# Substitutions in a nanobody against a Pseudomonas DUF4288 protein

The target, a DUF4288 domain-containing protein from Pseudomonas: MNWYAAHIVMQIVLTGRNDVIAWENVVLLHAPNDEDAYSKADAIGHLSEGDSGGTMEWDGSPARMVYRGTRRLASISSPSDVNNNPSDGCEVTYMQLEFDNEEALKGFMNGDGRANLLE

The starting nanobody: QVQLVESGGGSAQPGGSLRLSCAVSGSILNPNAVGWFRQAPGKQRELVARIYPADGGTNYADSVKGRFTISRDNGWNTVYLQSNSLKPEDSAVYYCNVGLGSRGSKHTLGYWGQGTQVTVSS

Here is the predicted structure of the unmutated complex.
């Protein structure tokens, strides 16, 4: 059994708006291989879909969640231990980002600004 | 699909108590917070009480601190609001809410119940 970080993409679809909003949810999975990990991630994505009978809201606007796919599956490298569990300092996943300049990166670190996702 | 159903509302005298329940059905993926909001006529929905599944921490509106207590069962199938020392100002429709995403997010995504009316005599 191996640990994975699955990058599950859920679009938040807003009624009467053209905004394209998505969450990339990173979910920890325990699976024997990549194929089974993808199957588990797909199941989680599909289970997360819907609007709960029209009761879901995004900032007060009616919303529904639509599963768009698992964008990335990362194997978690952990030292062998008794349970093969991740420990402090294990890299779970990463993002590769691009910024127009250092001020944009500084803004991102303070919770502002935009980045181009490379990977 | 997630469903939230409130119950336990009704009429009370000032100084009385009500226990509100929120039955949660379906699978909730990654809940950040579970809580109660209320809305009086002509007013916006306001937070009453919130509990965070990650650490069991709670947050209360100043207007209800010391009078209201949020709790849950072991399986998070039911979330409760024990509402003591009720005042006419507590009259509102009370909504159960499950919030998704991380604490401190600028945007809120979540599920809402249909609401239960609480009326405290003036």
């Amino acid at each position: 059994m191996n640990w994975y970080a699955a990058h599950i993409v859920m679009q938040i679809v807003l009624t009467g708006r053209n905004d394209v909003i998505a969450w990339e949810n990173v979910v920890l999975l325990h699976a024997p291989n990549d194929e089974d990990a993808y199957s588990k991630a797909d199941a989680i994505g599909h289970l997360s879909e819907g609007d709960s009978g029209g009761t879901m809201e995004w900032d007060g606007s009616p919303a529904r969640m639509v599963y768009r796919g698992t964008r990335r599956l990362a194997s978690i490298s952990s030292p062998s231990d008794v349970n093969n569990n991740p420990s402090d300092g294990c890299e779970v996943t990463y993002m590769q980002l691009e910024f127009d300049n250092e001020e944009a990166l500084k803004g991102f670190m303070n919770g502002d600004g935009r980045a181009n996702l490379l990977e | 699909q997630v469903q939230l159903v409130e119950s336990g509302g009704g009429s009370a005298q000032p100084g009385g108590s009500l226990r509100l329940s929120c039955a949660v059905s379906g699978s909730i993926l990654n809940p950040n917070a579970v809580g109660w909001f209320r809305q009086a006529p002509g007013k916006q929905r306001e937070l009453v009480a919130r509990i965070y599944p990650a650490d069991g921490g709670t947050n209360y509106a100043d207007s209800v601190k010391g009078r209201f207590t949020i709790s849950r069962d072991n399986g998070w199938n039911t979330v409760y609001l024990q509402s003591n020392s009720l005042k006419p100002e507590d009259s509102a429709v009370y909504y159960c809410n499950v919030g998704l995403g991380s604490r401190g997010s600028k945007h809120t995504l979540g599920y809402w119940g249909q609401g239960t009316q609480v009326t405290v005599s003036s």

The site includes a target helix bearing Ile44, Leu47 and Ser48, strands bearing Trp23, Asn25 and Met65, and loop residues from Glu49 to Asp59. The binder's CDR1 lies against the helix, while CDR3 and the adjoining framework run along the loop. Numbering is sequential along each chain, rather than by an antibody scheme.

Every structure and binding effect described here is computed, not measured. Each trial alters the parent, meaning the best design so far, and is compared with it.

## Trial 1

Binder Ser27, in CDR1, packs against target Leu47. Is S27R a gain, a loss or a wash?

Prediction: a gain, and S27R is carried forward. Arg27 touches both Ile44 and Leu47 and hydrogen-bonds through backbone to Leu47 and Ser48. Binder Asn30 also gains a hydrogen bond to target Asn25. Arginine's long stem probably helps seat CDR1 on the helix.

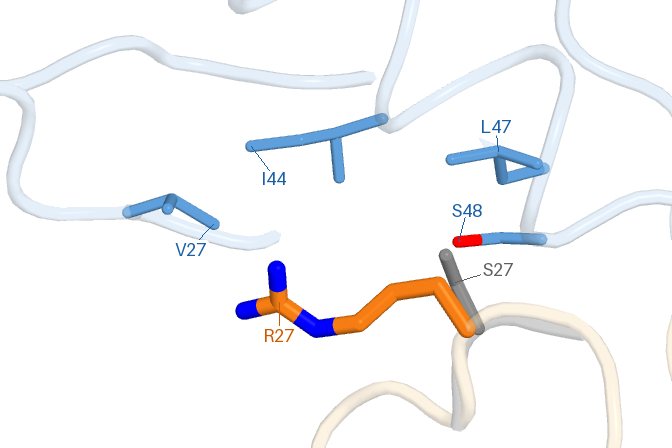
S27R near target Ile44, Leu47 and Ser48, with the old side chain gray, the new one orange and target residues blue. Each close-up shows one of several predicted models, with close polar atoms joined by dashes; the text goes by what most predictions agree on, which may be fewer bonds.

## Trial 2

In the binder's CDR3, Gly104 has no steady contact, while Tyr111 rests on target Asp51, Ser52 and Met56. Should G104N with Y111W bind worse than the parent?

Prediction: no, it should bind better, and both are kept. Asn104 makes no steady contact either, while Trp111 adds target Gly50 and Met65. The broader ring is a plausible cause, but neither substitution is tested alone.

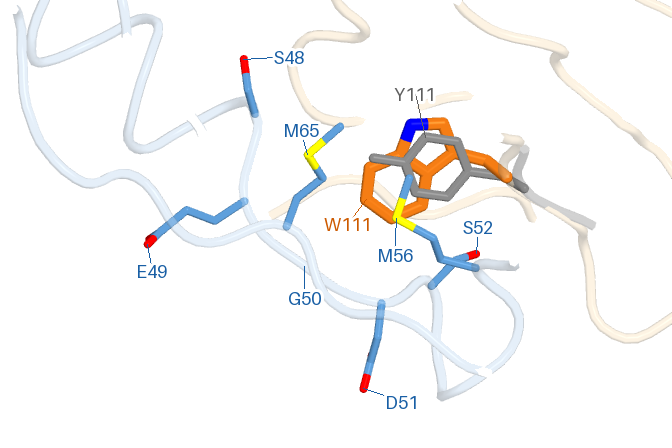
Y111W beside target Gly50, Asp51, Ser52, Met56 and Met65.

## Trial 3

Binder Asn30, in CDR1, hydrogen-bonds to target Asn25. Does N30E improve, impair or maintain binding?

Prediction: it likely impairs binding severely. Glu30 finds no steady partner, and binder Arg27 loses target Ile44. Glutamate is longer, charged and unable to donate a side-chain hydrogen bond, any of which could spoil the pairing.

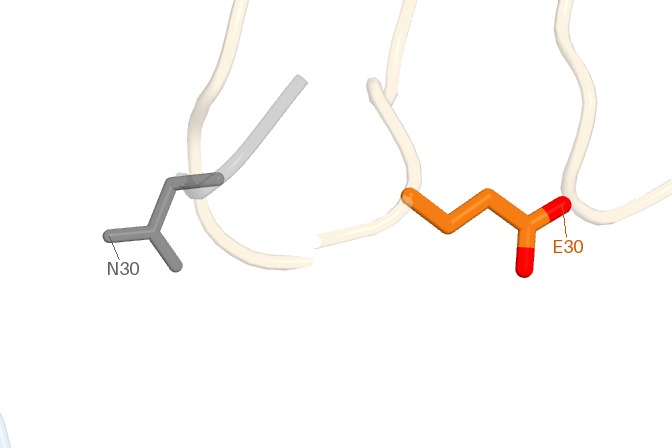
N30E, with no target residue near enough to draw.

## Trial 4

Binder Leu109, in CDR3, packs against target Ile12, Trp23, Met56 and Trp58. How does L109V affect the favorability of binding?

Prediction: it goes up, and L109V joins the parent. Val109 keeps only the two tryptophans, while binder Val2 gains a backbone bond to target Ser52 and binder Leu29 gains Ile44. A smaller hydrophobic group may let the rest of the binder settle better.

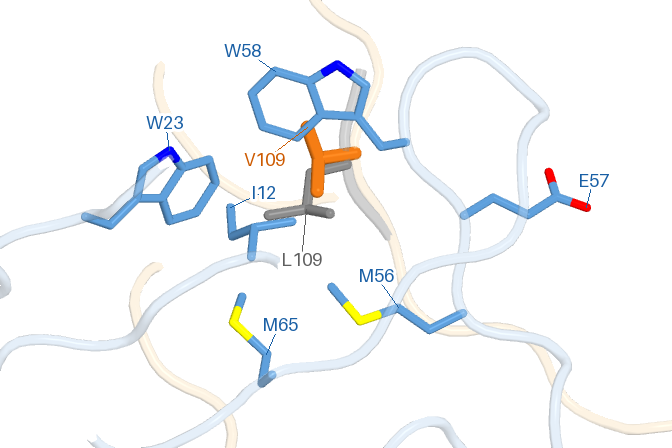
L109V among target Ile12, Trp23, Met56 and Trp58.

## Trial 5

Binder Leu29, in CDR1, touches target Asn25, Ile44 and Ser48. Binder Thr108, in CDR3, bonds to Asp59 through backbone. Is L29I with T108I an improvement?

Prediction: no, a regression. Both isoleucines retain those contacts, but binder Asn30 loses its bond to Asn25. Branching nearer the backbone at position 29 may displace its neighbor, though this pair alone cannot assign the cause.

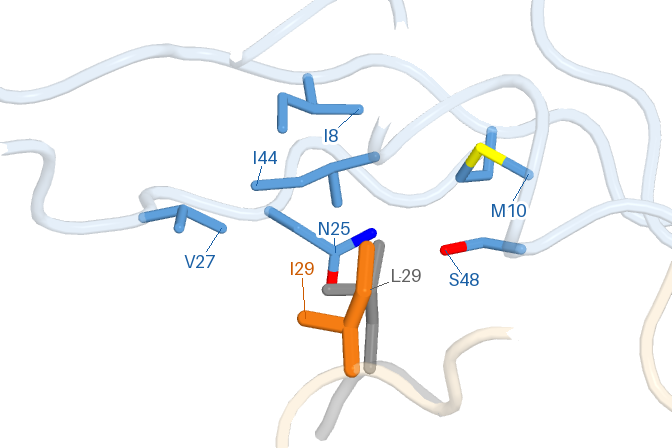
L29I near target Asn25, Ile44 and Ser48.

## Trial 6

Binder Gly101, in CDR3, only grazes target Trp23. Is G101P a gain, a loss or a wash?

Prediction: a large loss. Proline also just brushes Trp23, and binder Asn30 loses its bond to target Asn25. The local contacts explain little, but proline may forbid a backbone shape that glycine allows.

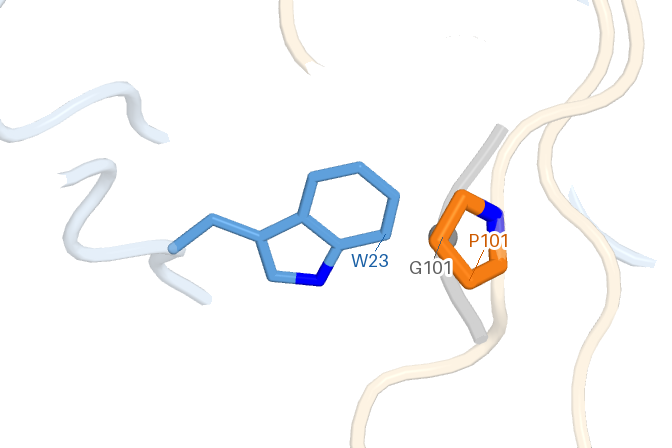
G101P beside target Trp23.

## Trial 7

Binder Gly26, in CDR1, makes slight contact with target Leu47. Should G26R bind worse than the parent?

Prediction: yes, far worse. The variant cannot be placed reliably on the target, so its contacts are unknown. Arginine may be too bulky here, or the loop may need glycine's flexibility.

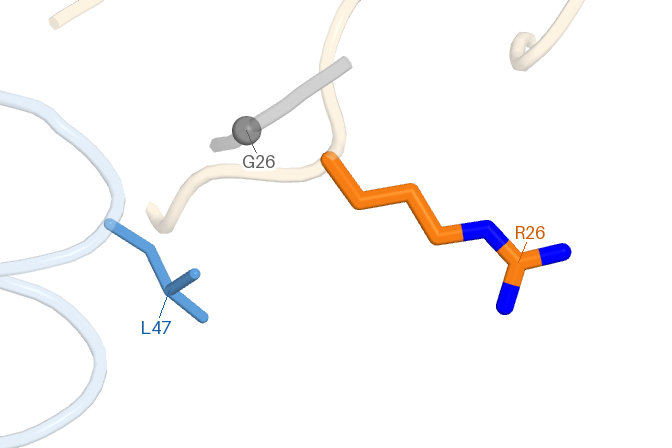
G26R laid onto the parent's pose, near target Leu47.

## Trial 8

Binder Trp111 covers target Gly50, Asp51, Ser52, Met56 and Met65. Does W111H improve, impair or maintain binding?

Prediction: it likely impairs binding. His111 retains only Met56, and binder Trp112 loses a hydrogen bond to Ser52. The smaller, more polar ring seems to cover this patch poorly.

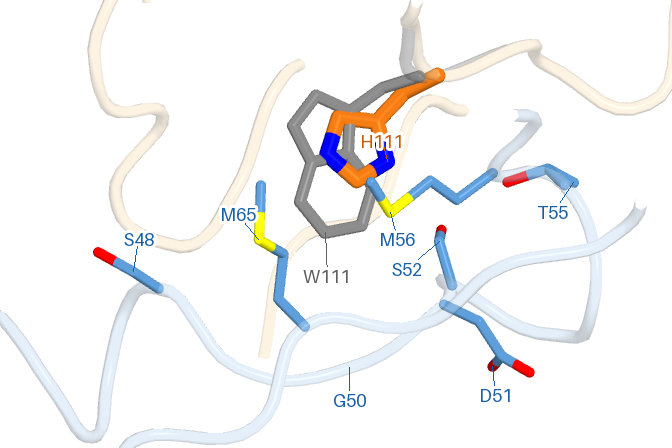
W111H near target Ser52, Met56 and Met65.

## Trial 9

Binder Leu100, in CDR3, lies against target Trp23. What does L100W do to the favorability of binding?

Prediction: it drops sharply. Trp100 keeps Trp23 and reaches Met65, but binder Asn30 loses target Asn25. The extra bulk may nudge CDR1 out of place, outweighing the added contact.

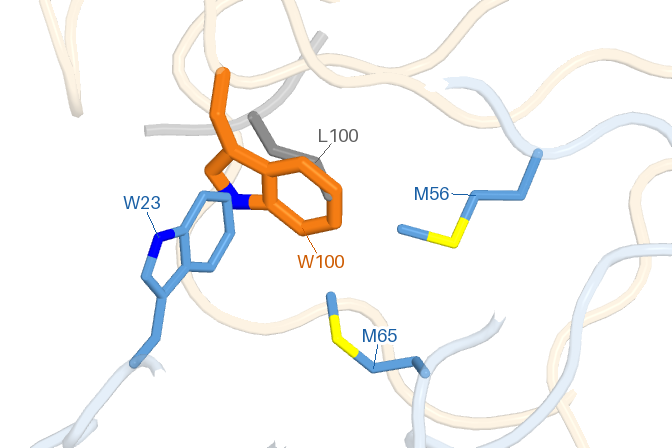
L100W near target Trp23, Met56 and Met65.

## Trial 10

Binder Asn30 bonds to target Asn25, and binder Trp111 spans Gly50 to Ser52 and the methionines at 56 and 65. Is N30W with W111T an improvement?

Prediction: no, a large regression. Trp30 has no steady contact, and Thr111 trades the packing for a hydrogen bond to target Thr55. The pose shifts, and binder Val2 loses its backbone bonds to Glu49 and Ser52. Either substitution could be responsible.

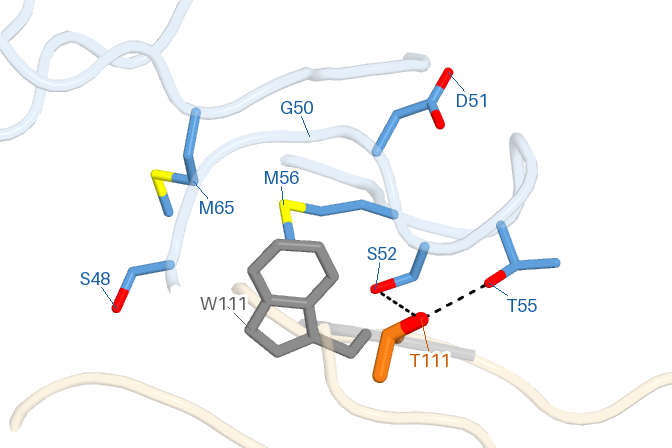
W111T near target Ser52, Thr55 and Met56.

## Trial 11

Binder Thr108 holds target Asp59 through backbone hydrogen bonds. Is T108I alone a gain, a loss or a wash?

Prediction: a wash, so the parent stays. Ile108 makes the same bonds, suggesting that the hydroxyl is dispensable. This points to L29I as the likelier cause of the loss in trial 5.

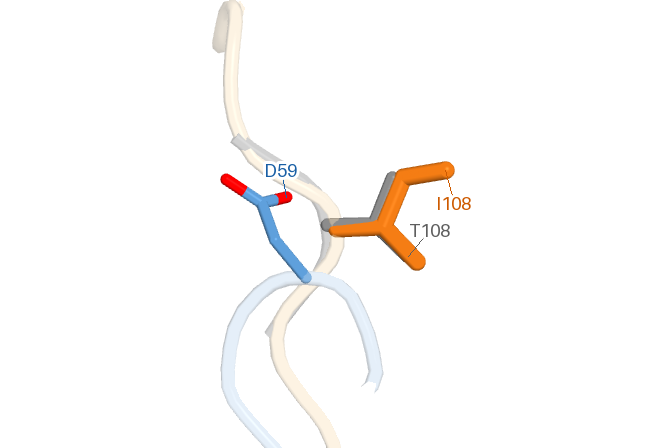
T108I beside target Asp59.

## Trial 12

Binder Asn30 has target Asn25 as its hydrogen-bond partner. Should N30S bind worse than the parent?

Prediction: no, about the same, and Asn30 stays. Serine preserves the bond that glutamate and tryptophan lose, so a small, neutral polar group appears sufficient.

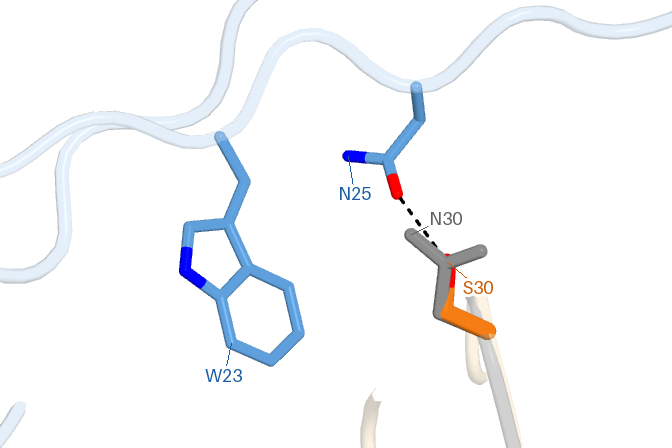
N30S near target Trp23 and Asn25.

## Trial 13

Binder His107, in CDR3, packs against target Trp58 and Asp59 and hydrogen-bonds to the latter, as does binder Thr108. Does H107Y with T108E improve, impair or maintain binding?

Prediction: it likely impairs binding. Tyr107 keeps the packing without the hydrogen bond, and Glu108 retains only the backbone-to-backbone bond. Lost bonds or repulsion between Glu108 and Asp59 could be responsible, and the two substitutions are not separated.

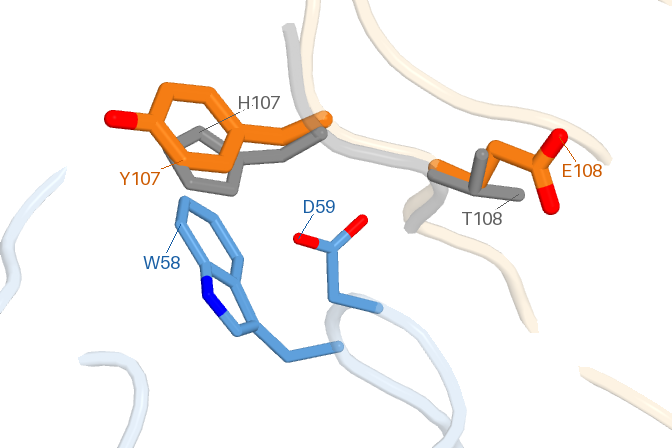
H107Y and T108E beside target Trp58 and Asp59.

## Trial 14

Binder Trp111 lies across target Gly50, Asp51, Ser52, Met56 and Met65. How does W111M affect the favorability of binding?

Prediction: it is essentially unaffected, and Trp111 stays. Met111 touches Ser52 and Met56, while binder Val2 and Gln3 pick up Gly50 and Ser52, respectively. Given the histidine result, nonpolar bulk seems to matter more than an aromatic ring.

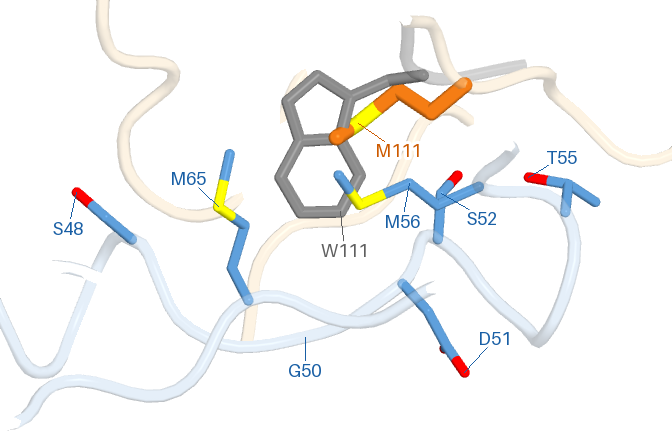
W111M near target Ser52, Met56 and Met65.

## Trial 15

Binder Leu29 sits against target Asn25, Ile44 and Ser48, and binder Thr108 bonds to Asp59. Is L29S with T108V an improvement?

Prediction: no, a large regression. Val108 keeps the backbone bonds, but Ser29 has no steady contact. Binder Arg27 and Asn30 lose their bonds to Ser48 and Asn25, although binder Arg103 picks up Asn25. Since position 108 tolerates isoleucine, losing leucine's packing is the likelier cause.

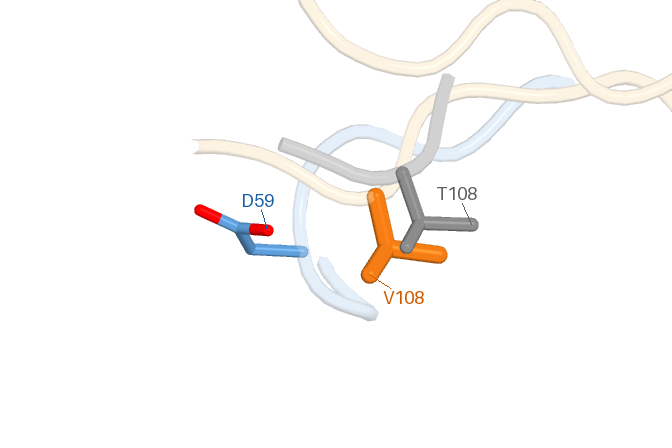
T108V beside target Asp59.

## What the predictions favor

The best design comes from trial 4 and carries S27R, G104N, L109V and Y111W: QVQLVESGGGSAQPGGSLRLSCAVSGRILNPNAVGWFRQAPGKQRELVARIYPADGGTNYADSVKGRFTISRDNGWNTVYLQSNSLKPEDSAVYYCNVGLGSRNSKHTVGWWGQGTQVTVSS

It is predicted to bind far better than the starting nanobody, with moderate confidence in the modelled interface.

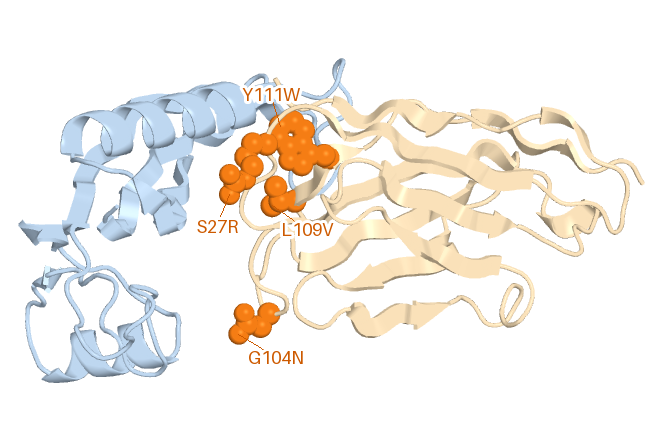
The final complex, with the target pale blue, the binder pale orange and the substituted side chains as orange spheres.

In CDR1, the predictions favor arginine at 27 and leucine at 29 against the target's helix, and asparagine or serine at 30 to reach target Asn25. That hydrogen bond disappears in most of the variants predicted to bind worse.

In CDR3, they favor moderate hydrophobic bulk near target Trp23, with leucine at 100 and valine at 109, and tryptophan or methionine at 111 over Ser52 and Met56. His107 and the backbone of 108 and 110 hold target Glu57 to Asp59, with either threonine or isoleucine at 108. Framework Val2 and Trp112 add bonds along the same loop.

They disfavor arginine for Gly26, proline for Gly101, glutamate at 30, tryptophan at 100 and histidine at 111. Replacing Leu29, or combining Tyr107 with Glu108, also looks unfavorable, though that evidence comes only from paired substitutions.